# Reshaping a nanobody against a Chitinophaga DUF4468 protein

The surface this nanobody covers is a stretch of beta strands, bordered by loops and a helix, where aromatic side chains lie among polar and charged ones. It belongs to a DUF4468 domain-containing protein from Chitinophaga.

Target sequence: MGCGNPSASNGLKQETANRDTLLSDTFKKKEVIANNISSEVDTAYSNTILSYKDSIDNQRKTLRKVNKSLEGSSEGGEAILYLSGKDTLQMNITFYGETGKSVYVLYLRNGHPVFYIGTTTFYSEPINISKDVKTDSTTVDKIILRNNAIVSWLQNGGKVKDKYEEKDQEIRDLYSEIQTLIK

Starting nanobody: QVQLVESGGGVVQPGRSLRLSCAASGSSLYIFLMGWYRQAPGKQRELVASILTINDNTNYADSVKGRFTISRDNSKNTMYLQMNSLKPEDTAVYYCYARVGSKPYRLFIDAEEYWGQGTQVTVSS

Structure prediction before any mutation:
């Protein structure tokens, strides 16, 4: 009796892959359906956050604006807060340096970051008296967060797939430091 | 504190190659720039090559372009300088250099500079 062939099911799947175009479409459809279930939740949330960001951007000229110096150092930094009533809706944070500049924009909902834009610019030469700055490179991170965890991360338009826990901790640390400094 | 440890220097004949290494160690390491400087007797210290850690963008002195290559190990705070087609004028003490921030988002506002002790490279017959 041929009872000892437990591996035959693997061969059947290989045989069904012989129709490249049709099987490719079938596999993409199954993967799309599974991705759509998880992706529909993430996409709906992401669309909500992007609409929220656009709403804040569209009303920013009418929001109350507060400028804060981010001291502990002489090189300096600044935060620009945009408020509605007692709620801060957006923080624009800039750190200046001799060899580069970093800018962080945090969109806040109920006191939590939900959208983050980080821009890091490196200069090809240190900034000096002339202020004739040449940019060597720029990296832009756009991040959507849910419950302080990264849902989506684009770096210069490319999807980032790992190191989410390190990055969301970095964002939490930044937010906490700014809240402490502006009190 | 950051420590930079160089290795790979030595005496070689013209036209030959050397590979320098620089390992960085210490606490709170957010190194965003690493590089090599060199100083020949009676001359000022000059940049040889540098590399940005965020994107691996490199910069080279004109005198070494096409002959020297800087690189780094993505998993370690270690960088390398591959020096090919060495000439007598490459003779110098080579110093590892790093700029280090205290936090990933404060790279520029409180960065510190660190230097290695140097390694001798001598190119002679």
């Amino acid at each position: 009796m041929g009872c000892g062939n437990p591996s035959a099911s693997n061969g059947l799947k290989q045989e069904t892959a012989n129709r490249d175009t049709l099987l490719s479409d079938t596999f993409k459809k199954k993967e799309v359906i599974a991705n759509n279930i998880s992706s529909e939740v993430d996409t709906a949330y992401s669309n909500t956050i992007l609409s929220y960001k656009d709403s804040i951007d569209n009303q920013r000229k009418t929001l109350r604006k507060v400028n804060k110096s981010l001291e502990g150092s002489s090189e300096g930094g600044e935060a620009i807060l945009y408020l509605s009533g007692k709620d801060t809706l957006q923080m624009n944070i800039t750190f200046y340096g001799e060899t580069g500049k970093s800018v962080y924009v945090l969109y806040l909902r109920n006191g939590h970051p939900v959208f983050y834009i980080g821009t890091t610019t490196f200069y090809s030469e240190p900034i000096n008296i002339s202020k004739d700055v040449k940019t060597d490179s720029t990296t832009v991170d756009k991040i959507i967060l849910r419950n302080n965890a990264i849902v989506s991360w684009l770096q210069n338009g490319g999807k980032v797939k790992d190191k989410y826990e390190e990055k969301d901790q970095e964002i939490r640390d930044l937010y906490s430091e700014i809240q402490t400094l502006i009190k | 504190q950051v420590q930079l440890v160089e290795s790979g220097g030595g005496v070689v004949q013209p036209g030959r190659s050397l590979r320098l290494s620089c390992a960085a160690s210490g606490s709170s390491l957010y190194i965003f720039l690493m590089g090599w400087y060199r100083q020949a007797p009676g001359k000022q210290r000059e940049l040889v090559a540098s590399i940005l850690t965020i994107n691996d963008n490199t910069n080279y002195a004109d005198s070494v372009k096409g002959r020297f290559t800087i690189s780094r190990d993505n998993s370690k705070n270690t960088m390398y300088l591959q020096m090919n087609s060495l000439k007598p004028e490459d003779t110098a003490v080579y110093y590892c250099y790093a700029r280090v921030g205290s936090k990933p988002y404060r790279l520029f506002i409180d960065a510190e500079e660190y230097w290695g002790q140097g390694t001798q490279v001598t190119v002679s017959s």

Every structure and binding effect here is a computational prediction, not a laboratory measurement. A script picks the changes, and each mutant is built on and compared with the best design so far, called the baseline. Numbering runs sequentially along each chain, not by an antibody scheme.

## N57R and Y105V

The starting nanobody has no reliable docked position, so Asn57 in CDR2 and Tyr105 in CDR3 have no assignable partners. The N57R/Y105V form is predicted to grip the target less tightly. It cannot be placed either, so contacts offer no explanation.

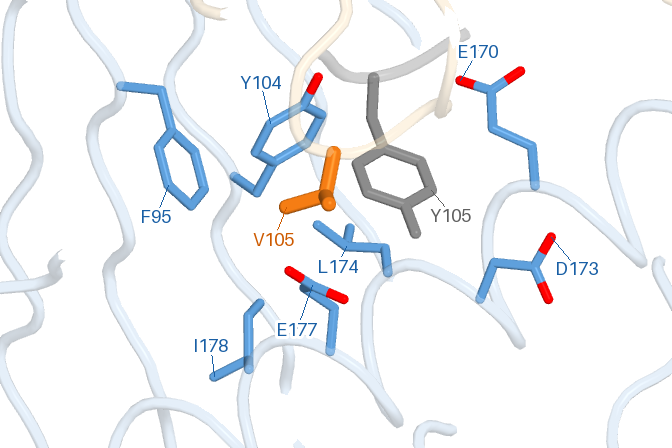
Y105V near target Phe95, Tyr104 and Glu177, with the old side chain gray, the new one orange and target residues blue. Each close-up shows one of several predicted models, with close polar atoms joined by dashes; the discussion ignores those that don't recur across predictions.

## L107M

Leu107 sits in CDR3, also without defined contacts. Applied to the baseline, L107M strongly favors predicted binding and is kept. The nanobody now docks convincingly, with Met107 against target Thr120 and Phe122. Flexible, unbranched methionine may fit these strands better than forked leucine.

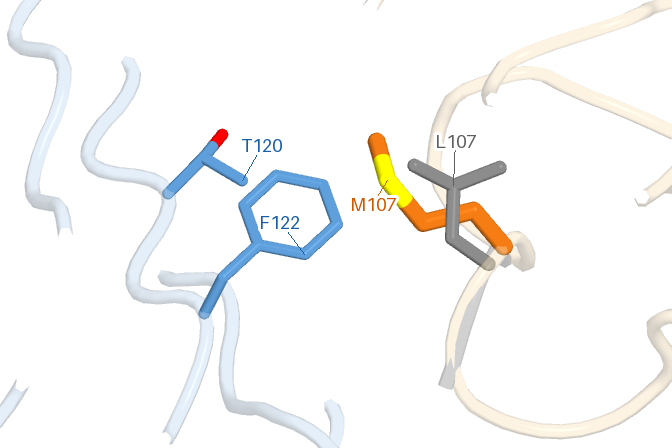
L107M beside target Thr120 and Phe122.

## G101A and I109V

In CDR3, Gly101 has no consistent partner, while Ile109 touches target Phe95. The binder with G101A and I109V is expected to outbind the baseline, and both changes carry forward. Ala101 also lacks a partner, but Val109 meets target Gly72 and Ser73 as well as Phe95. Valine may fit more neatly, or alanine may stiffen the loop.

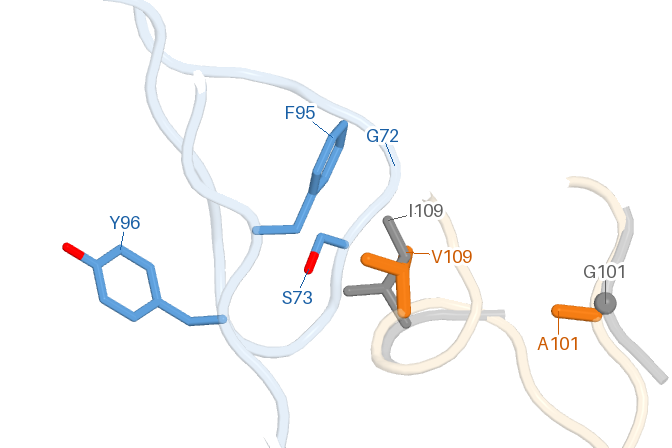
I109V and G101A with target Gly72, Ser73 and Phe95.

## L52F and R106A

Leu52 in CDR2 rests against target Phe122, and Arg106 in CDR3 forms a salt bridge with target Glu177. Per the model, binding after L52F and R106A moves sharply downward. Docking becomes uncertain, perhaps through the lost charge, the added bulk or both.

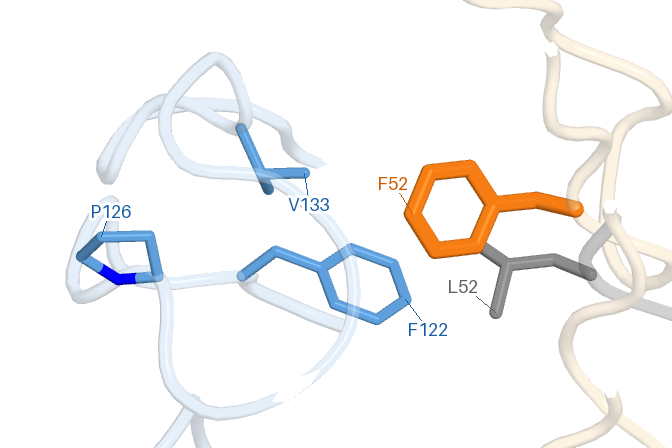
L52F near target Phe122, Pro126 and Val133.

## F108L

Phe108 in CDR3 lies across target Thr99 through Ser102 and Thr120 through Phe122. What F108L does to predicted binding is weaken it greatly. Leucine reaches only target Gly100, Lys101 and Phe122, suggesting that this patch needs the breadth of a ring as well as a hydrophobic side chain.

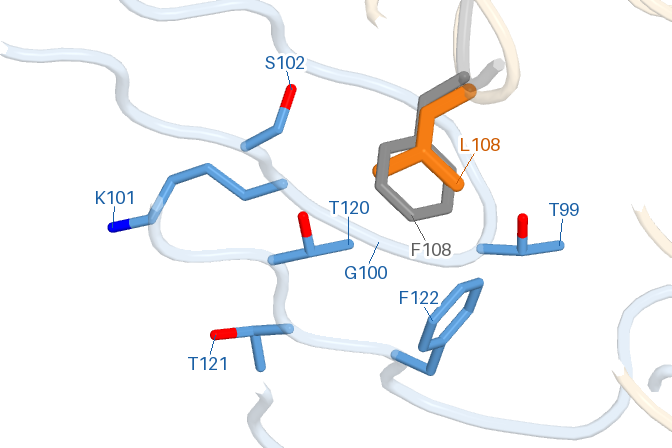
F108L with target Thr99 through Ser102 and Thr120 through Phe122.

## I54Q, Y105I and F108L

Ile54 in CDR2 touches target Thr120, and its backbone hydrogen-bonds to target Gln155. Binder Tyr105 nestles among target Phe95, Tyr104, Asp173 and Leu174 and hydrogen-bonds to Glu177, while binder Phe108 covers its strand patch.

Taken together, I54Q, Y105I and F108L appear to disfavor modelled binding heavily. No dependable complex emerges. F108L is costly alone, so the other changes cannot be judged.

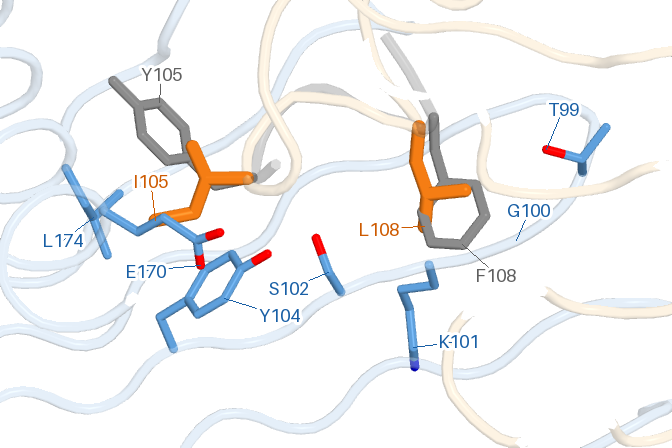
F108L and Y105I near target Lys101, Tyr104 and Leu174.

## K103R and F108G

Lys103 in CDR3 pairs with target Asp173, and binder Phe108 spans the strands. The K103R/F108G form is predicted to grip far less tightly, and it has no clear docked position. Arginine keeps the positive charge, making the missing ring the likelier cause.

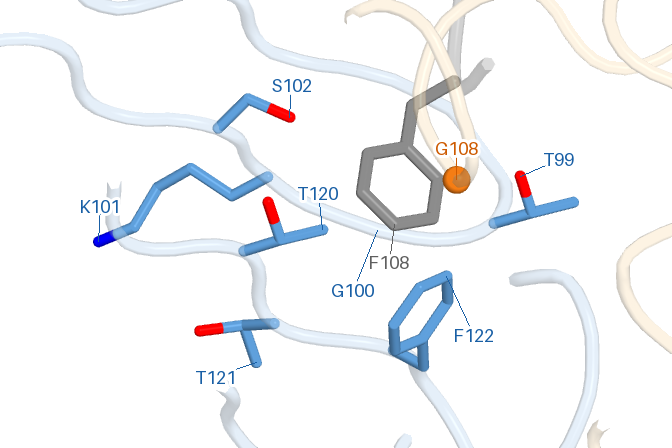
F108G with target Gly100, Lys101 and Phe122.

## F32R, L52D and I54Q

Phe32 in CDR1 and Leu52 in CDR2 both touch target Phe122, while binder Ile54 meets target Thr120. Applied to the baseline, F32R, L52D and I54Q strongly disfavor computed binding.

Arg32 hydrogen-bonds to target Thr99, and Gln54 leans on target Phe122, which Asp52 only grazes. Binder Asn55 loses its hydrogen bond to target Thr139, and binder Met107 leaves target Thr120. Together, these polar replacements probably strip away too much hydrophobic cover.

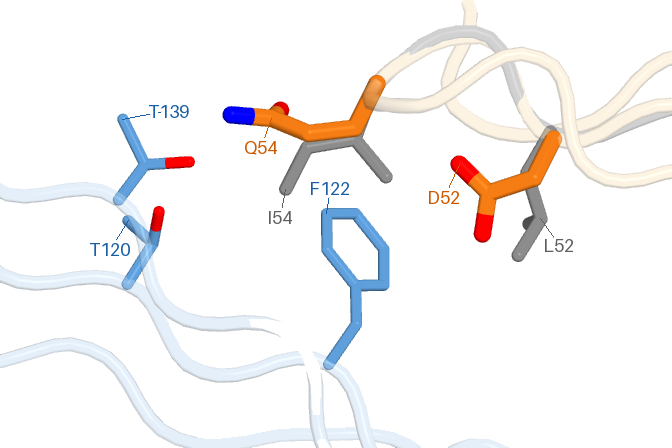
I54Q and L52D near target Thr120, Phe122 and Thr139, with the old binder overlaid on the new pose.

## N57T

Binder Asn57 makes no lasting contact with the target. The binder with N57T roughly matches the baseline in the prediction and is not kept. Threonine finds no partner either, and binder Leu47 parts from target Ile127 at little apparent cost.

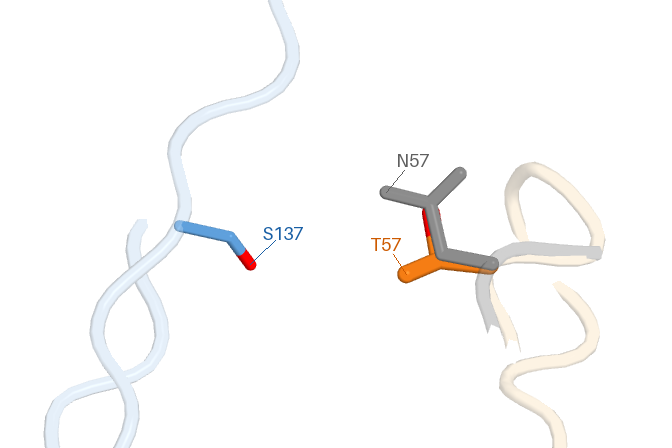
N57T near target Ser137.

## V109A

Binder Val109 sits against target Gly72, Ser73 and Phe95. Per the model, binding after V109A moves downward. Alanine still touches Phe95 and gains a backbone hydrogen bond to Ser73, but probably fills the space beside the target loop less well.

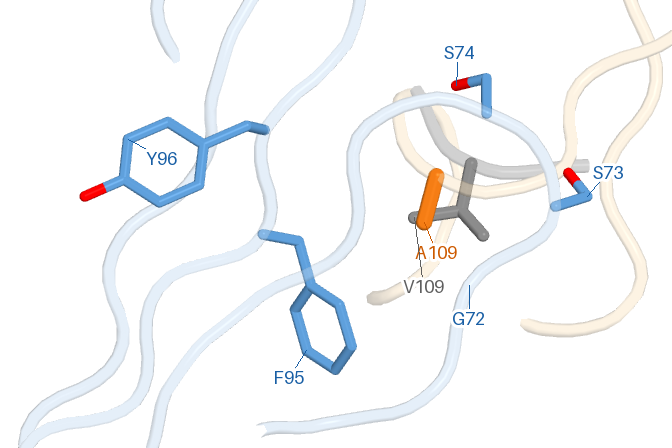
V109A with target Gly72, Ser73 and Phe95.

## F108S and V109M

Binder Phe108 covers the patch around target Lys101, and neighboring Val109 touches target Phe95 and the nearby loop. The predicted effect of F108S and V109M is to weaken binding severely. The mutant cannot be placed reliably. Losing the ring could account for that, leaving methionine's effect unknown.

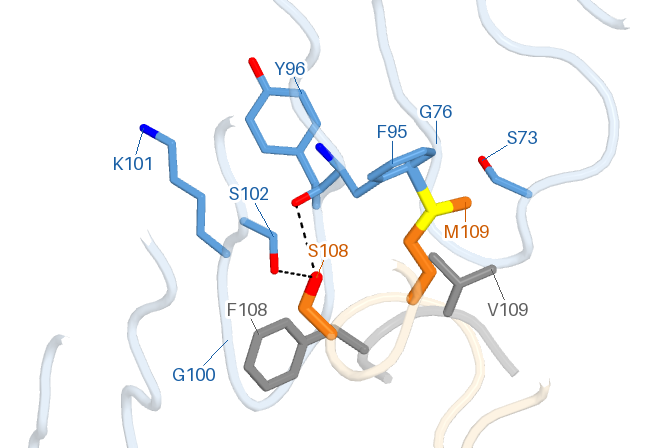
F108S and V109M near target Ser73, Phe95 and Lys101.

## L52F and Y105V

Binder Leu52 contacts target Phe122, and binder Tyr105 bridges the target's strands and helix. As a pair, L52F and Y105V appear to disfavor modelled binding strongly, leaving no convincing complex. Valine lacks tyrosine's reach and hydroxyl, a plausible cause, though L52F may contribute.

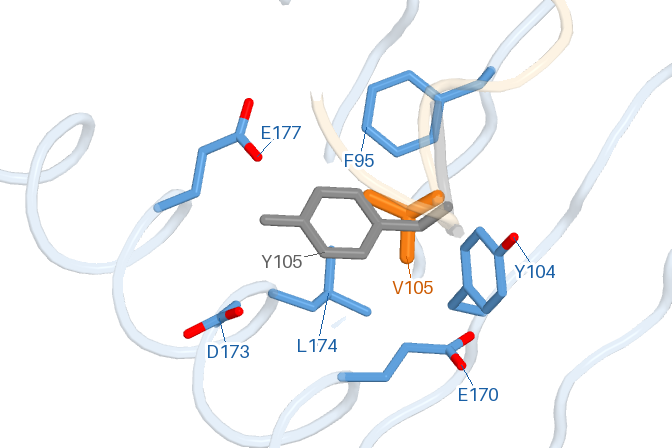
Y105V among target Phe95, Tyr104, Leu174 and Glu177.

## R106N

Binder Arg106 pairs with Glu177 on the target helix. The R106N form is expected to grip less tightly. Shorter, neutral asparagine has no regular target contact, which suggests that the salt bridge contributes.

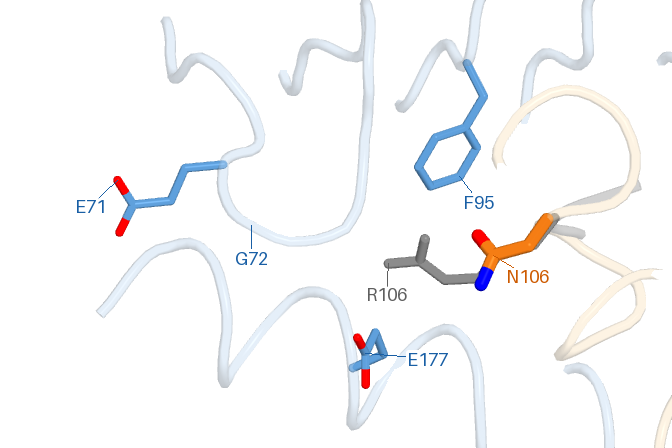
R106N near target Glu71, Phe95 and Glu177.

## Y105A and R106G

Binder Tyr105 and Arg106 both engage target Glu177. Applied to the baseline, Y105A and R106G greatly disfavor predicted binding. Docking is unresolved, probably because much of the hold on the helix disappears. Glycine may also loosen CDR3.

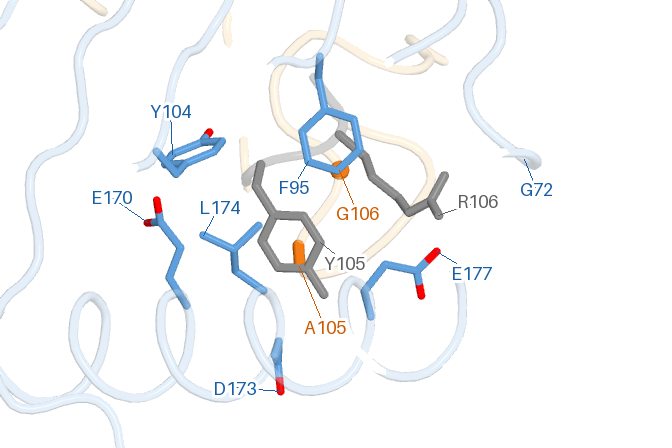
Y105A and R106G with target Phe95, Asp173 and Glu177.

## L52D and N55S

In CDR2, Leu52 touches target Phe122 and Asn55 hydrogen-bonds to target Thr139. The binder with L52D and N55S is computed to roughly match the baseline, which stays in place. Both new residues preserve those contacts, and binder Ile54 now reaches Phe122 too. Position 52 evidently tolerates a charge in this setting.

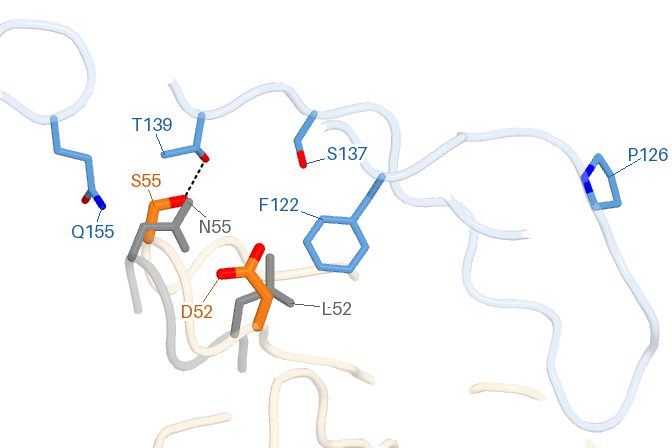
N55S and L52D near target Phe122 and Thr139.

## L52R and V109G

Binder Leu52 meets target Phe122, and binder Val109 meets target Gly72, Ser73 and Phe95. Per the model, binding after L52R and V109G moves steeply downward.

Arg52 keeps its neighbor and adds a salt bridge to target Asp136, while Gly109 forms a backbone-to-backbone hydrogen bond with target Ser74. However, the nanobody shifts, and its Phe32 comes away from target Phe122. The new polar contacts apparently fail to repay the lost packing.

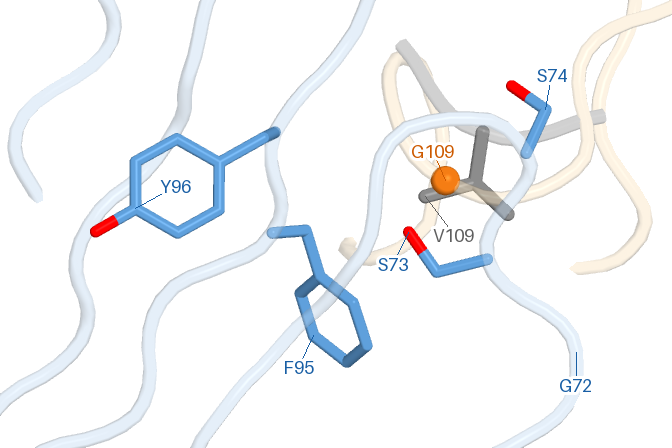
V109G with target Ser73, Ser74 and Phe95.

## L52Y and N57H

Binder Leu52 leans on target Phe122, while binder Asn57 has no stable partner. What L52Y and N57H do to predicted binding is strengthen it, and this mutant becomes the baseline.

Tyr52 retains the Phe122 contact, and both new side chains touch target Ser137 and hydrogen-bond to target Asp136. Binder Asn55 and Asn59 add hydrogen bonds to Ser137 and Asp136, respectively. This network probably explains the gain, though neither change is tested alone.

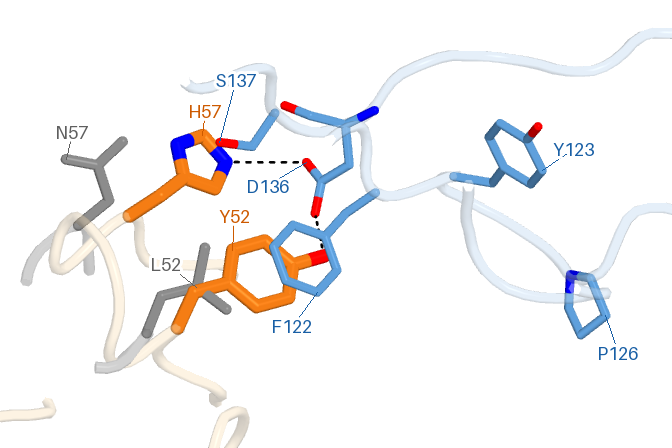
L52Y and N57H with target Phe122, Asp136 and Ser137.

## L33E, R99K and E112Q

Leu33 in CDR1 and Glu112 in CDR3 have no persistent target contacts, while Arg99 in CDR3 hydrogen-bonds to target Thr99. Taken together, L33E, R99K and E112Q appear to favor modelled binding and are kept.

None of the new residues consistently touches the target. Binder Phe108 regains a contact with target Thr121 that the previous mutant lost, but the contacts do not clearly explain the improvement.

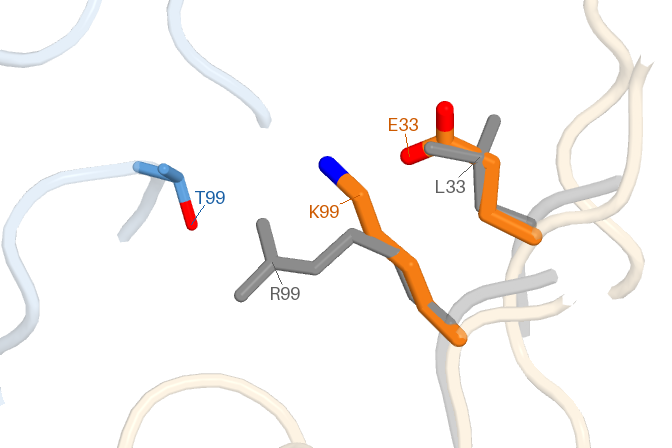
R99K and L33E with target Thr99.

## The resulting nanobody

The best design combines L33E, L52Y, N57H, R99K, G101A, L107M, I109V and E112Q. It is predicted to bind far better than the start, with a confidently modelled interface.

Final sequence: QVQLVESGGGVVQPGRSLRLSCAASGSSLYIFEMGWYRQAPGKQRELVASIYTINDHTNYADSVKGRFTISRDNSKNTMYLQMNSLKPEDTAVYYCYAKVASKPYRMFVDAQEYWGQGTQVTVSS

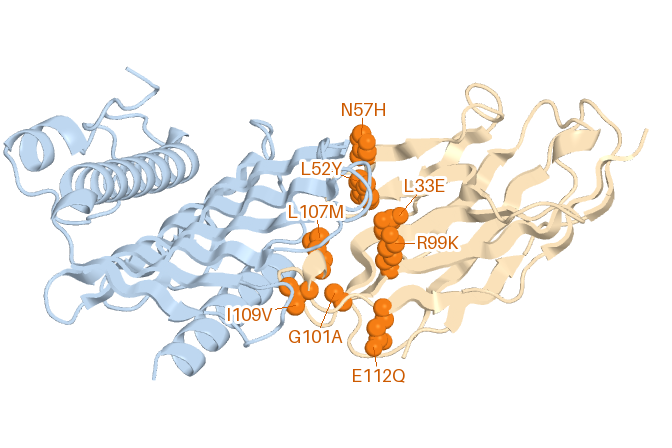
The final complex, with the target pale blue, the binder pale orange and side chains that differ from the start as orange spheres.

## What this target wants

The predictions favor a CDR3 that lays a broad aromatic ring, Phe108, across the strands, flanked by flexible Met107 and compact, hydrophobic Val109. At the acidic helix, they favor binder Tyr105 for packing and hydrogen bonding, with binder Lys103 and Arg106 offering positive charges to target Asp173 and Glu177. Of those three binder residues, only Arg106 is tested alone.

Around target Phe122, the favored design supplies aromatic cover from Phe32 and Tyr52, with its Ile54 against target Thr120. Its Tyr52, Asn55, His57 and Asn59 provide hydrogen bonds along target Asp136, Ser137 and Thr139.

The predictions argue against shrinking binder Phe108 or Val109, removing the charge of Arg106, or making positions 32, 52 and 54 polar all at once. Replacing binder Tyr105 with a smaller aliphatic residue also looks risky, since every mutant that does so is predicted to bind less well.